# An antibody Fv against an AsnC family regulator

The target is an AsnC family transcriptional regulator from Paenibacillus, or possibly one domain of it. Its binding site spans helices and adjoining loops, where acidic side chains lie among amides, small residues and a few aromatic rings.

Target sequence: MLDSIDNHILQRLAQNSRISYTDLAKEVGLSGVAVKERIDKLVNQGIIEQFSIVVNAEKLGKKISAYLELEVEPAHLNTIVEELKANEQVAVLYEMTGACLLHVHILVEDMDQMEQFMHESIYALTGILRVENQILLKRHKNQDGLNI

Starting Fv: VH: EVQLQESGPSLVKPSQTLSLTCSVTGDSITIGLWSWIRKFPGNKLEYMGYISYDGYTRYHPSLKSRISITRDTSKNQYYLQLNSVTTEDTATYYCARGLLDYWGQGTSVTVSS VL: DIVLTQSPATLSVTPGDSVSLSCRASQSVNRRVHWYQQKSHESPRLLIKYASLRQSGIPSRFSGSGSGTDFTLSINSVETEDFGMYFCQQNYYSPSTFGGGTKLEIK

Backbone model:
Amino acid sequence: MLDSIDNHILQRLAQNSRISYTDLAKEVGLSGVAVKERIDKLVNQGIIEQFSIVVNAEKLGKKISAYLELEVEPAHLNTIVEELKANEQVAVLYEMTGACLLHVHILVEDMDQMEQFMHESIYALTGILRVENQILLKRHKNQDGLNI
Amino acid sequence: EVQLQESGPSLVKPSQTLSLTCSVTGDSITIGLWSWIRKFPGNKLEYMGYISYDGYTRYHPSLKSRISITRDTSKNQYYLQLNSVTTEDTATYYCARGLLDYWGQGTSVTVSS
Amino acid sequence: DIVLTQSPATLSVTPGDSVSLSCRASQSVNRRVHWYQQKSHESPRLLIKYASLRQSGIPSRFSGSGSGTDFTLSINSVETEDFGMYFCQQNYYSPSTFGGGTKLEIK
Repeated sequence: MLDSIDNHILQRLAQNSRISYTDLAKEVGLSGVAVKERIDKLVNQGIIEQFSIVVNAEKLGKKISAYLELEVEPAHLNTIVEELKANEQVAVLYEMTGACLLHVHILVEDMDQMEQFMHESIYALTGILRVENQILLKRHKNQDGLNI
Repeated sequence: EVQLQESGPSLVKPSQTLSLTCSVTGDSITIGLWSWIRKFPGNKLEYMGYISYDGYTRYHPSLKSRISITRDTSKNQYYLQLNSVTTEDTATYYCARGLLDYWGQGTSVTVSS
Repeated sequence: DIVLTQSPATLSVTPGDSVSLSCRASQSVNRRVHWYQQKSHESPRLLIKYASLRQSGIPSRFSGSGSGTDFTLSINSVETEDFGMYFCQQNYYSPSTFGGGTKLEIK
């Protein structure tokens, strides 16, 4: 069960994960060791899933970001999921409510690679019934995993 | 259960057109991708191109001026046509499904006068 | 075009040995490398996709690893049916390309 100190730690780390344990300890009235222990516990419990960075994919050459909605045959769902999980161009993969729907977020370098991806990584799969593709124009906000 | 089988001539003269057929059973060519790959003497593989479920084609740039991949959905067959062949086109030709998970047995084609 | 360099060109081993086959890309292809086996008088057979995902029906003694430019196919305890050619392929950039192959042969 999370107490008010745990919630404060989560909120501060969500805003700036580079905050020092010393500064965070001052905010919550604990020692740096006690803060580290609380953070380790949150990781061990799976409340903090990982520490990572958020990058500007466009500046790394991934100029195209798109969301796909896939309707798939139930008999092929597990195979399709395994294929997409292994595909590095797939950044996010969700199984959705409803009849065998997948939500897929992809990052590719350009429209030629988008066309290649759609044919070679999506249409090549057995069991794809319907595909909707929406290319993202501009990212106005990115707080995925930051809204606590 | 998915099977692909290549057929066509084993000998073609230089400057002629190589035409091959891939017959598919156990799956419909109106779904997915359908590729042609060739293996040269010396074990060098080249991905030649594909035709997709809707007839869209993509070709290796070095072949683009002389390759054509077509299909007949009523026969569940797709085809390779390679124009103006030379002895450098001597190879074993394979058809394969999508992610290259099913391959035909291959057909050896020799280009010589 | 992305050049895939496979090494060694030939690897002579005794059944029961464990081996590693190398595939090096001329520039990063992320994890979009796939491995194939081709035995004498047979068609290529997909073994590993996306560098490390074993294809259904492939024995667990086959495994793959790598990302970027360096990729490895490992065979733990080679069996007599494993002798043949091994190819890597990238399909991150068009055109898709294959490595020159490694021949695994009996010593």

All structures and binding effects here are model predictions, and experiments might show otherwise. Numbering is sequential along each chain. Antibody residues are marked heavy or light, and unmarked residues belong to the target. Each variant is compared with the parent sequence, the best design so far.

## 1. Light R32H

Light R32, in CDR-L1, hydrogen-bonds to Q89 and S121. With histidine here, the modelled interaction gets stronger, and the mutation enters the parent sequence.

The ring hydrogen-bonds to N87 and the E88 backbone, while light Y50 also bonds to N87. A compact polar side chain seems to suit this target loop, at least with these neighbors.

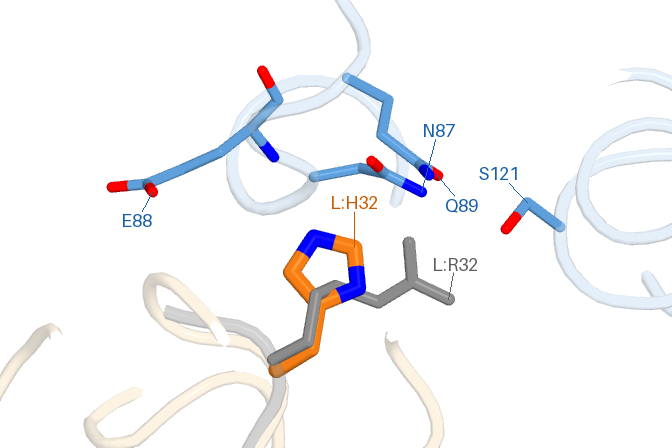
Light R32H near N87, E88, Q89 and S121, with the old side chain gray, the new one orange and target residues blue. Only one of the repeated predictions is pictured each time, with dashes for its possible hydrogen bonds; some don't hold up in repeat predictions, and the text doesn't count them.

## 2. Heavy Y50N/Y56H/R58H

In CDR-H2, heavy Y50 rests against H119 and E120, heavy Y56 contacts E115 and H119, and heavy R58 forms a salt bridge with D112. Computed binding goes down, so the parent sequence stays.

Heavy N50 hydrogen-bonds to H119 and E120, but heavy H56 only grazes H119 and the D112 bridge is gone. The new bonds probably cannot repay the lost charge pairing and aromatic surface.

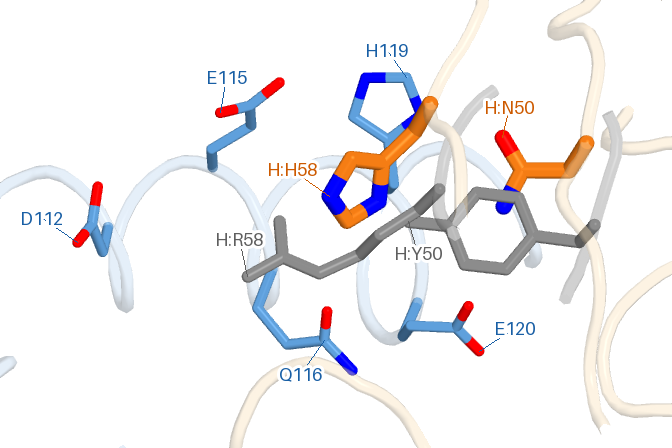
Heavy R58H and Y50N beside D112, E115, Q116, H119 and E120.

## 3. Heavy L33A/R58K, light K49Y

Heavy L33 lies against H119, E120 and A124. Heavy R58 pairs with D112, and the framework residue light K49 with E83. The combination is predicted to be severely damaging and is discarded.

No reliable pose emerges. Lost leucine packing and disturbed salt bridges are plausible causes, but cannot be separated.

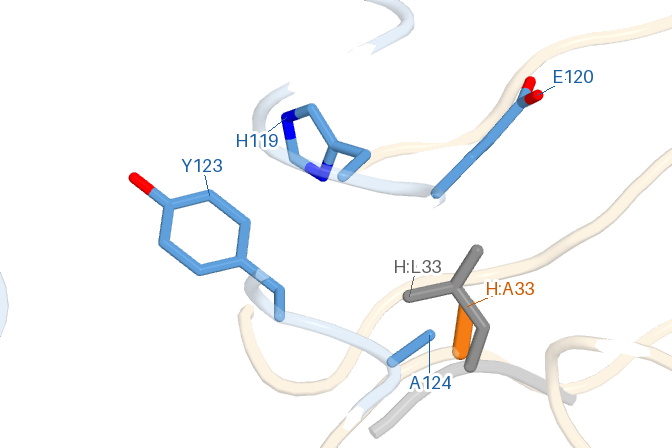
Heavy L33A, laid onto the parent pose, near H119, E120, Y123 and A124.

## 4. Light Y50R/L53R

In CDR-L2, light Y50 covers E83, A86 and N87, while light L53 brushes E82 and A86. Computed binding falls sharply, and neither mutation is kept.

The model cannot place this variant with confidence. Despite the nearby glutamates, long charged side chains may fit poorly around the small, nonpolar A86.

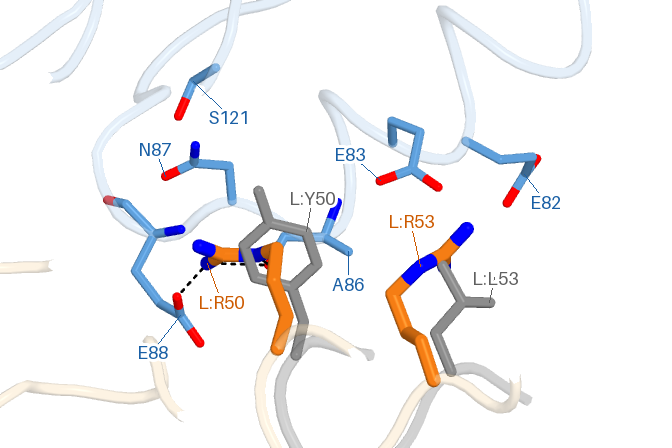
Light Y50R and L53R near E82, E83, A86 and N87.

## 5. Heavy Y53I, light Y50H/Y93T

Heavy Y53 leans on Y123, light Y50 on E83, A86 and N87, and light Y93 hydrogen-bonds to E109. The changes are predicted to be tolerated, without displacing the parent sequence.

Heavy I53 still meets Y123, and light H50 bonds to E83 while touching A86. Light T93 loses E109, but heavy R97 gains a hydrogen bond to T126, so gains may offset losses.

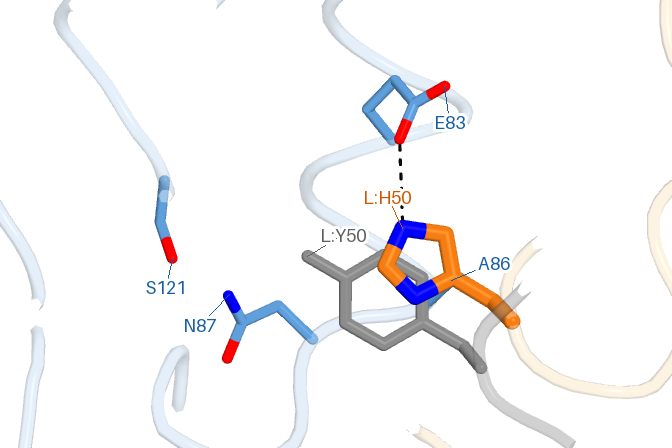
Light Y50H with E83, A86 and N87.

## 6. Heavy Y56F, light N30D/Y92V

Heavy Y56 hydrogen-bonds to E115, light N30 touches E88, and light Y92 lies against Q89, its backbone bonding to Q113. The modelled interaction gets weaker, and the variant is dropped.

Heavy F56 retains its packing but lacks the hydroxyl for E115. Light V92 makes backbone bonds but leaves Q89, and light D30 brings negative charge beside E88. Any of these could contribute.

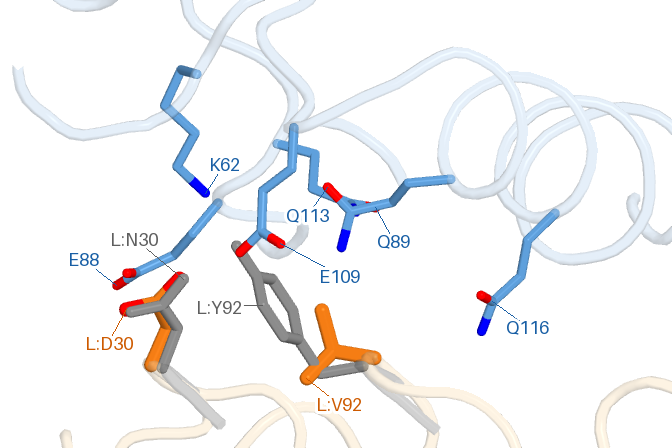
Light Y92V and N30D near E88, Q89, Q113 and Q116.

## 7. Heavy Y53M, light K49S/Y92H

The original residues contact Y123, E83 and Q89, respectively. Computed binding is about level, and the parent sequence stands.

Heavy M53 holds on to Y123, light S49 and H92 hardly reach the target, and heavy R97 again finds T126. The light K49 salt bridge appears dispensable in this setting.

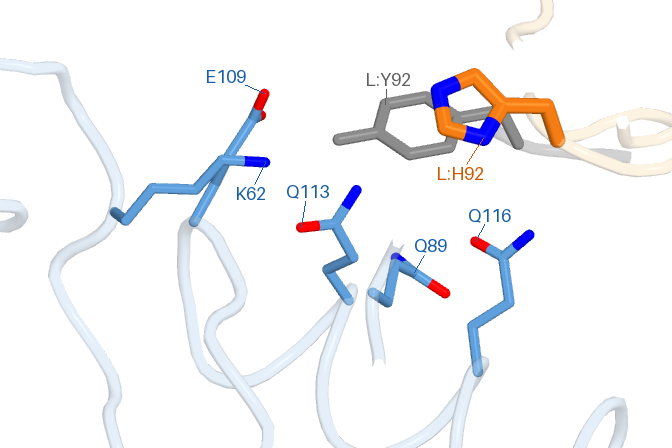
Light Y92H near Q89, E109, Q113 and Q116.

## 8. Heavy G32Q, light N30G/H32R

Heavy G32 skims Y123 and A124, light N30 touches E88, and light H32 engages N87, E88 and Q89. The modelled interaction is essentially unchanged, so nothing carries forward.

Heavy Q32 hydrogen-bonds to T126 and the backbones of Y123 and A124. Light R32 returns to Q89 and S121, while light G30 nearly loses E88. Heavy-chain gains may balance light-chain losses.

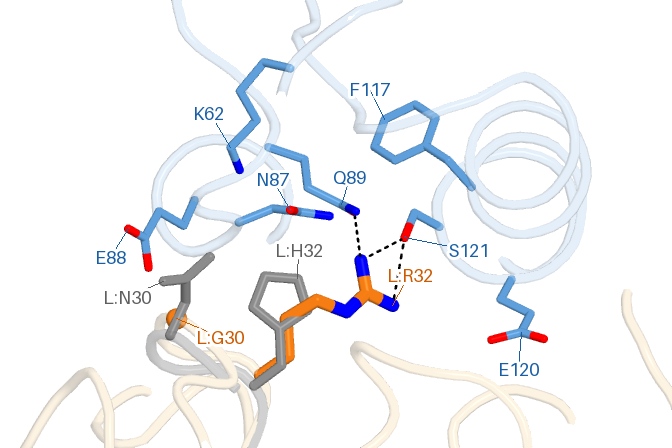
Light H32R and N30G near N87, E88, Q89 and S121.

## 9. Heavy I31Y, light H32K

Heavy I31, in CDR-H1, has no lasting target contact, while light H32 sits against N87, E88 and Q89. The pair is predicted to be advantageous, and both join the parent sequence.

Light K32 hydrogen-bonds to Q89 and S121, light Y92 bonds to K62 and E109, and heavy Y31 just reaches T126. The light-chain pattern resembles the starting design's, so these contacts do not readily explain the gain.

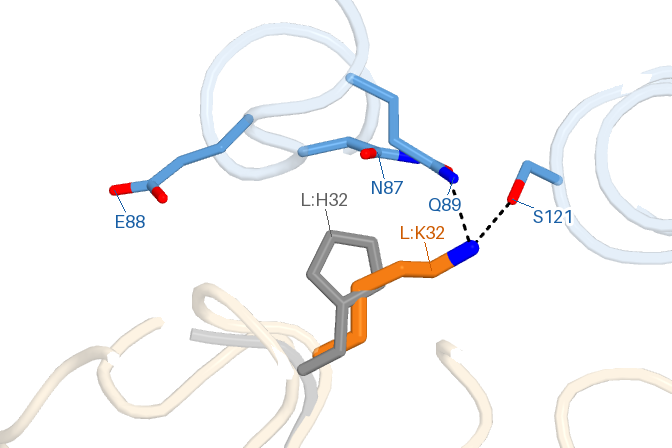
Light H32K beside N87, E88, Q89 and S121.

## 10. Heavy Y56G, light K32G/Y93F

Heavy Y56 hydrogen-bonds to E115, light K32 to Q89 and S121, and light Y93 to E109. The modelled interaction becomes far weaker, and the variant is set aside.

Its pose is uncertain. Each mutation removes a hydrogen-bonding group, and the glycines may also loosen their loops.

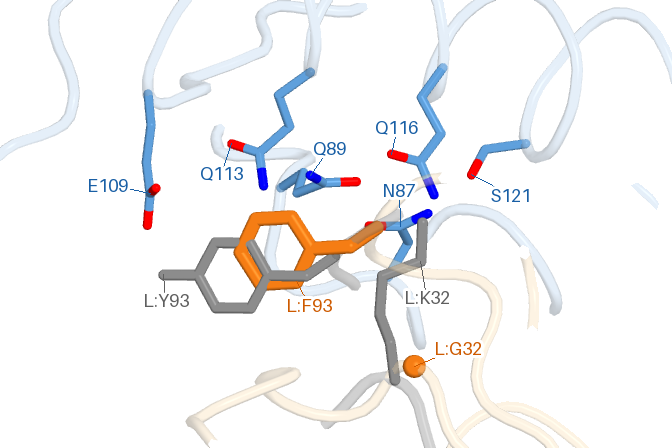
Light Y93F and K32G near Q89, E109 and S121.

## 11. Heavy L99R, light K32H/Y92R

Heavy L99, in CDR-H3, touches A124 and L125. Light K32 bonds to Q89 and S121, and the light Y92 hydroxyl to K62 and E109. Computed binding goes up, making this the new parent sequence.

Heavy R99 forms a salt bridge with E83 and bonds to the E120 backbone while retaining A124. Light R92 bridges E88 and E109, and light H32 hydrogen-bonds to E88. Better charge complementarity is a likely reason, though no mutation is isolated.

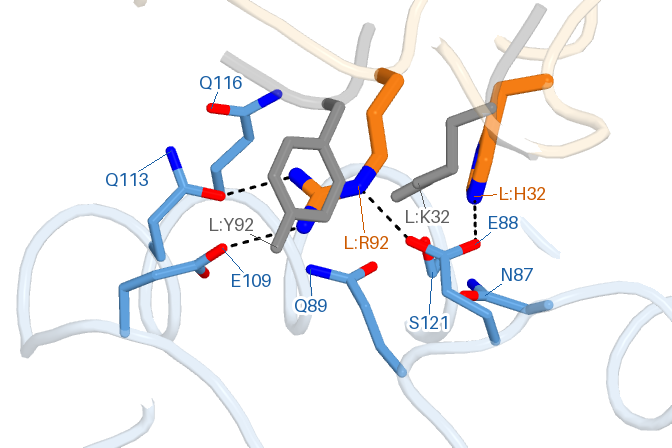
Light Y92R and K32H with N87, E88, Q89, E109 and Q113.

## 12. Heavy D54E/R58T, light L53S

Heavy D54 is only marginally in contact with H119, heavy R58 now bridges D112 and E120, and light L53 rests against E82 and E83. Together the mutations are predicted to be highly damaging, and they are rejected.

No dependable pose remains to inspect. Threonine cannot replace arginine's charge pairing, and serine offers less surface than leucine, so both are suspects.

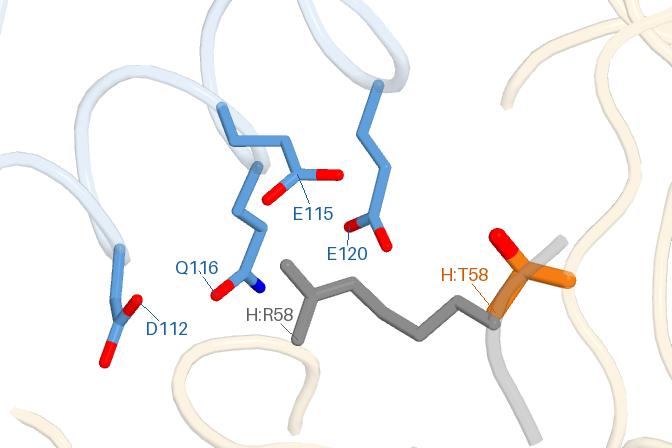
Heavy R58T near D112, E115, Q116 and E120.

## 13. Light N30Y/R31S/H32R

Light N30 touches E88, light R31 touches A86, and light H32 contacts N87 and E88. The effect is predicted to be neutral, leaving the parent sequence in place.

Light Y30 maintains the E88 contact and light R32 adds a salt bridge there, while light S31 retreats from A86. This loop appears to accept several arrangements.

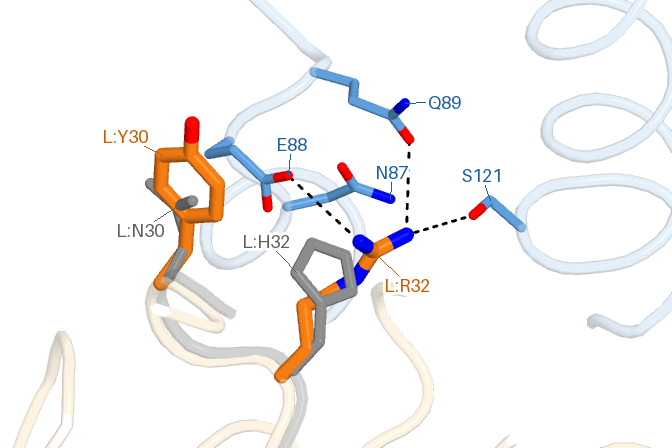
Light H32R and N30Y beside N87, E88 and Q89.

## 14. Heavy I29D/G32Q, light N30Y

Heavy I29 makes no persistent contact, heavy G32 grazes Y123 and A124, and light N30 touches E88. The modelled interaction gets stronger, and all three mutations are retained.

Heavy D29 meets T126 and bonds to the G127 backbone, heavy Q32 pairs backbone to backbone with Y123, and light Y30 stays against E88. Heavy Y31 now settles against Y123, I128 and R130. Since heavy G32Q and light N30Y appeared earlier in neutral variants, the gain may reflect cooperation across CDR-H1.

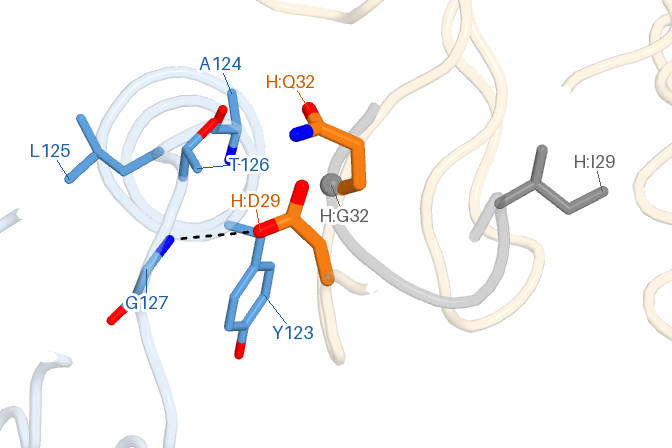
Heavy G32Q and I29D along Y123, A124, T126 and G127.

## What the target asks of a binder

The best design overall is variant 14, with heavy I29D/I31Y/G32Q/L99R and light N30Y/R32H/Y92R. Its pose is confidently modelled, and its computed binding is far stronger than at the start.

Final Fv: VH: EVQLQESGPSLVKPSQTLSLTCSVTGDSDTYQLWSWIRKFPGNKLEYMGYISYDGYTRYHPSLKSRISITRDTSKNQYYLQLNSVTTEDTATYYCARGRLDYWGQGTSVTVSS VL: DIVLTQSPATLSVTPGDSVSLSCRASQSVYRHVHWYQQKSHESPRLLIKYASLRQSGIPSRFSGSGSGTDFTLSINSVETEDFGMYFCQQNRYSPSTFGGGTKLEIK

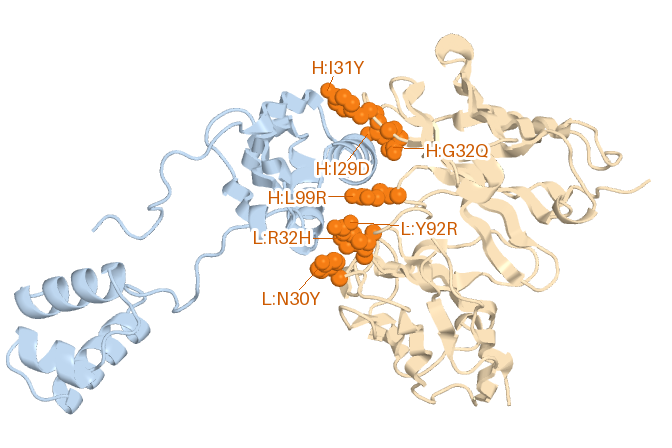
The final complex, with the target pale blue, the binder pale orange and side chains differing from the start as orange spheres.

The predictions favor arginines placed to reach carboxylates: heavy R58 for D112 and E120, heavy R99 for E83, and light R92 for E88 and E109. They favor leucine and tyrosine at heavy L33, Y50 and Y56 against the helix bearing H119, and an aromatic heavy Y31 with polar neighbors along the stretch from Y123 to V131. Light position 32 accommodates histidine, lysine or arginine depending on context, and heavy position 53 accepts several hydrophobic side chains.

Most mutations were tested in groups, so individual blame is uncertain. Still, every variant replacing heavy Y56, heavy R58 or light L53 lowers computed binding. The predictions also argue against cutting contact residues down to glycine or alanine, placing an acid beside E88, or crowding arginines around A86 merely because the site is acidic.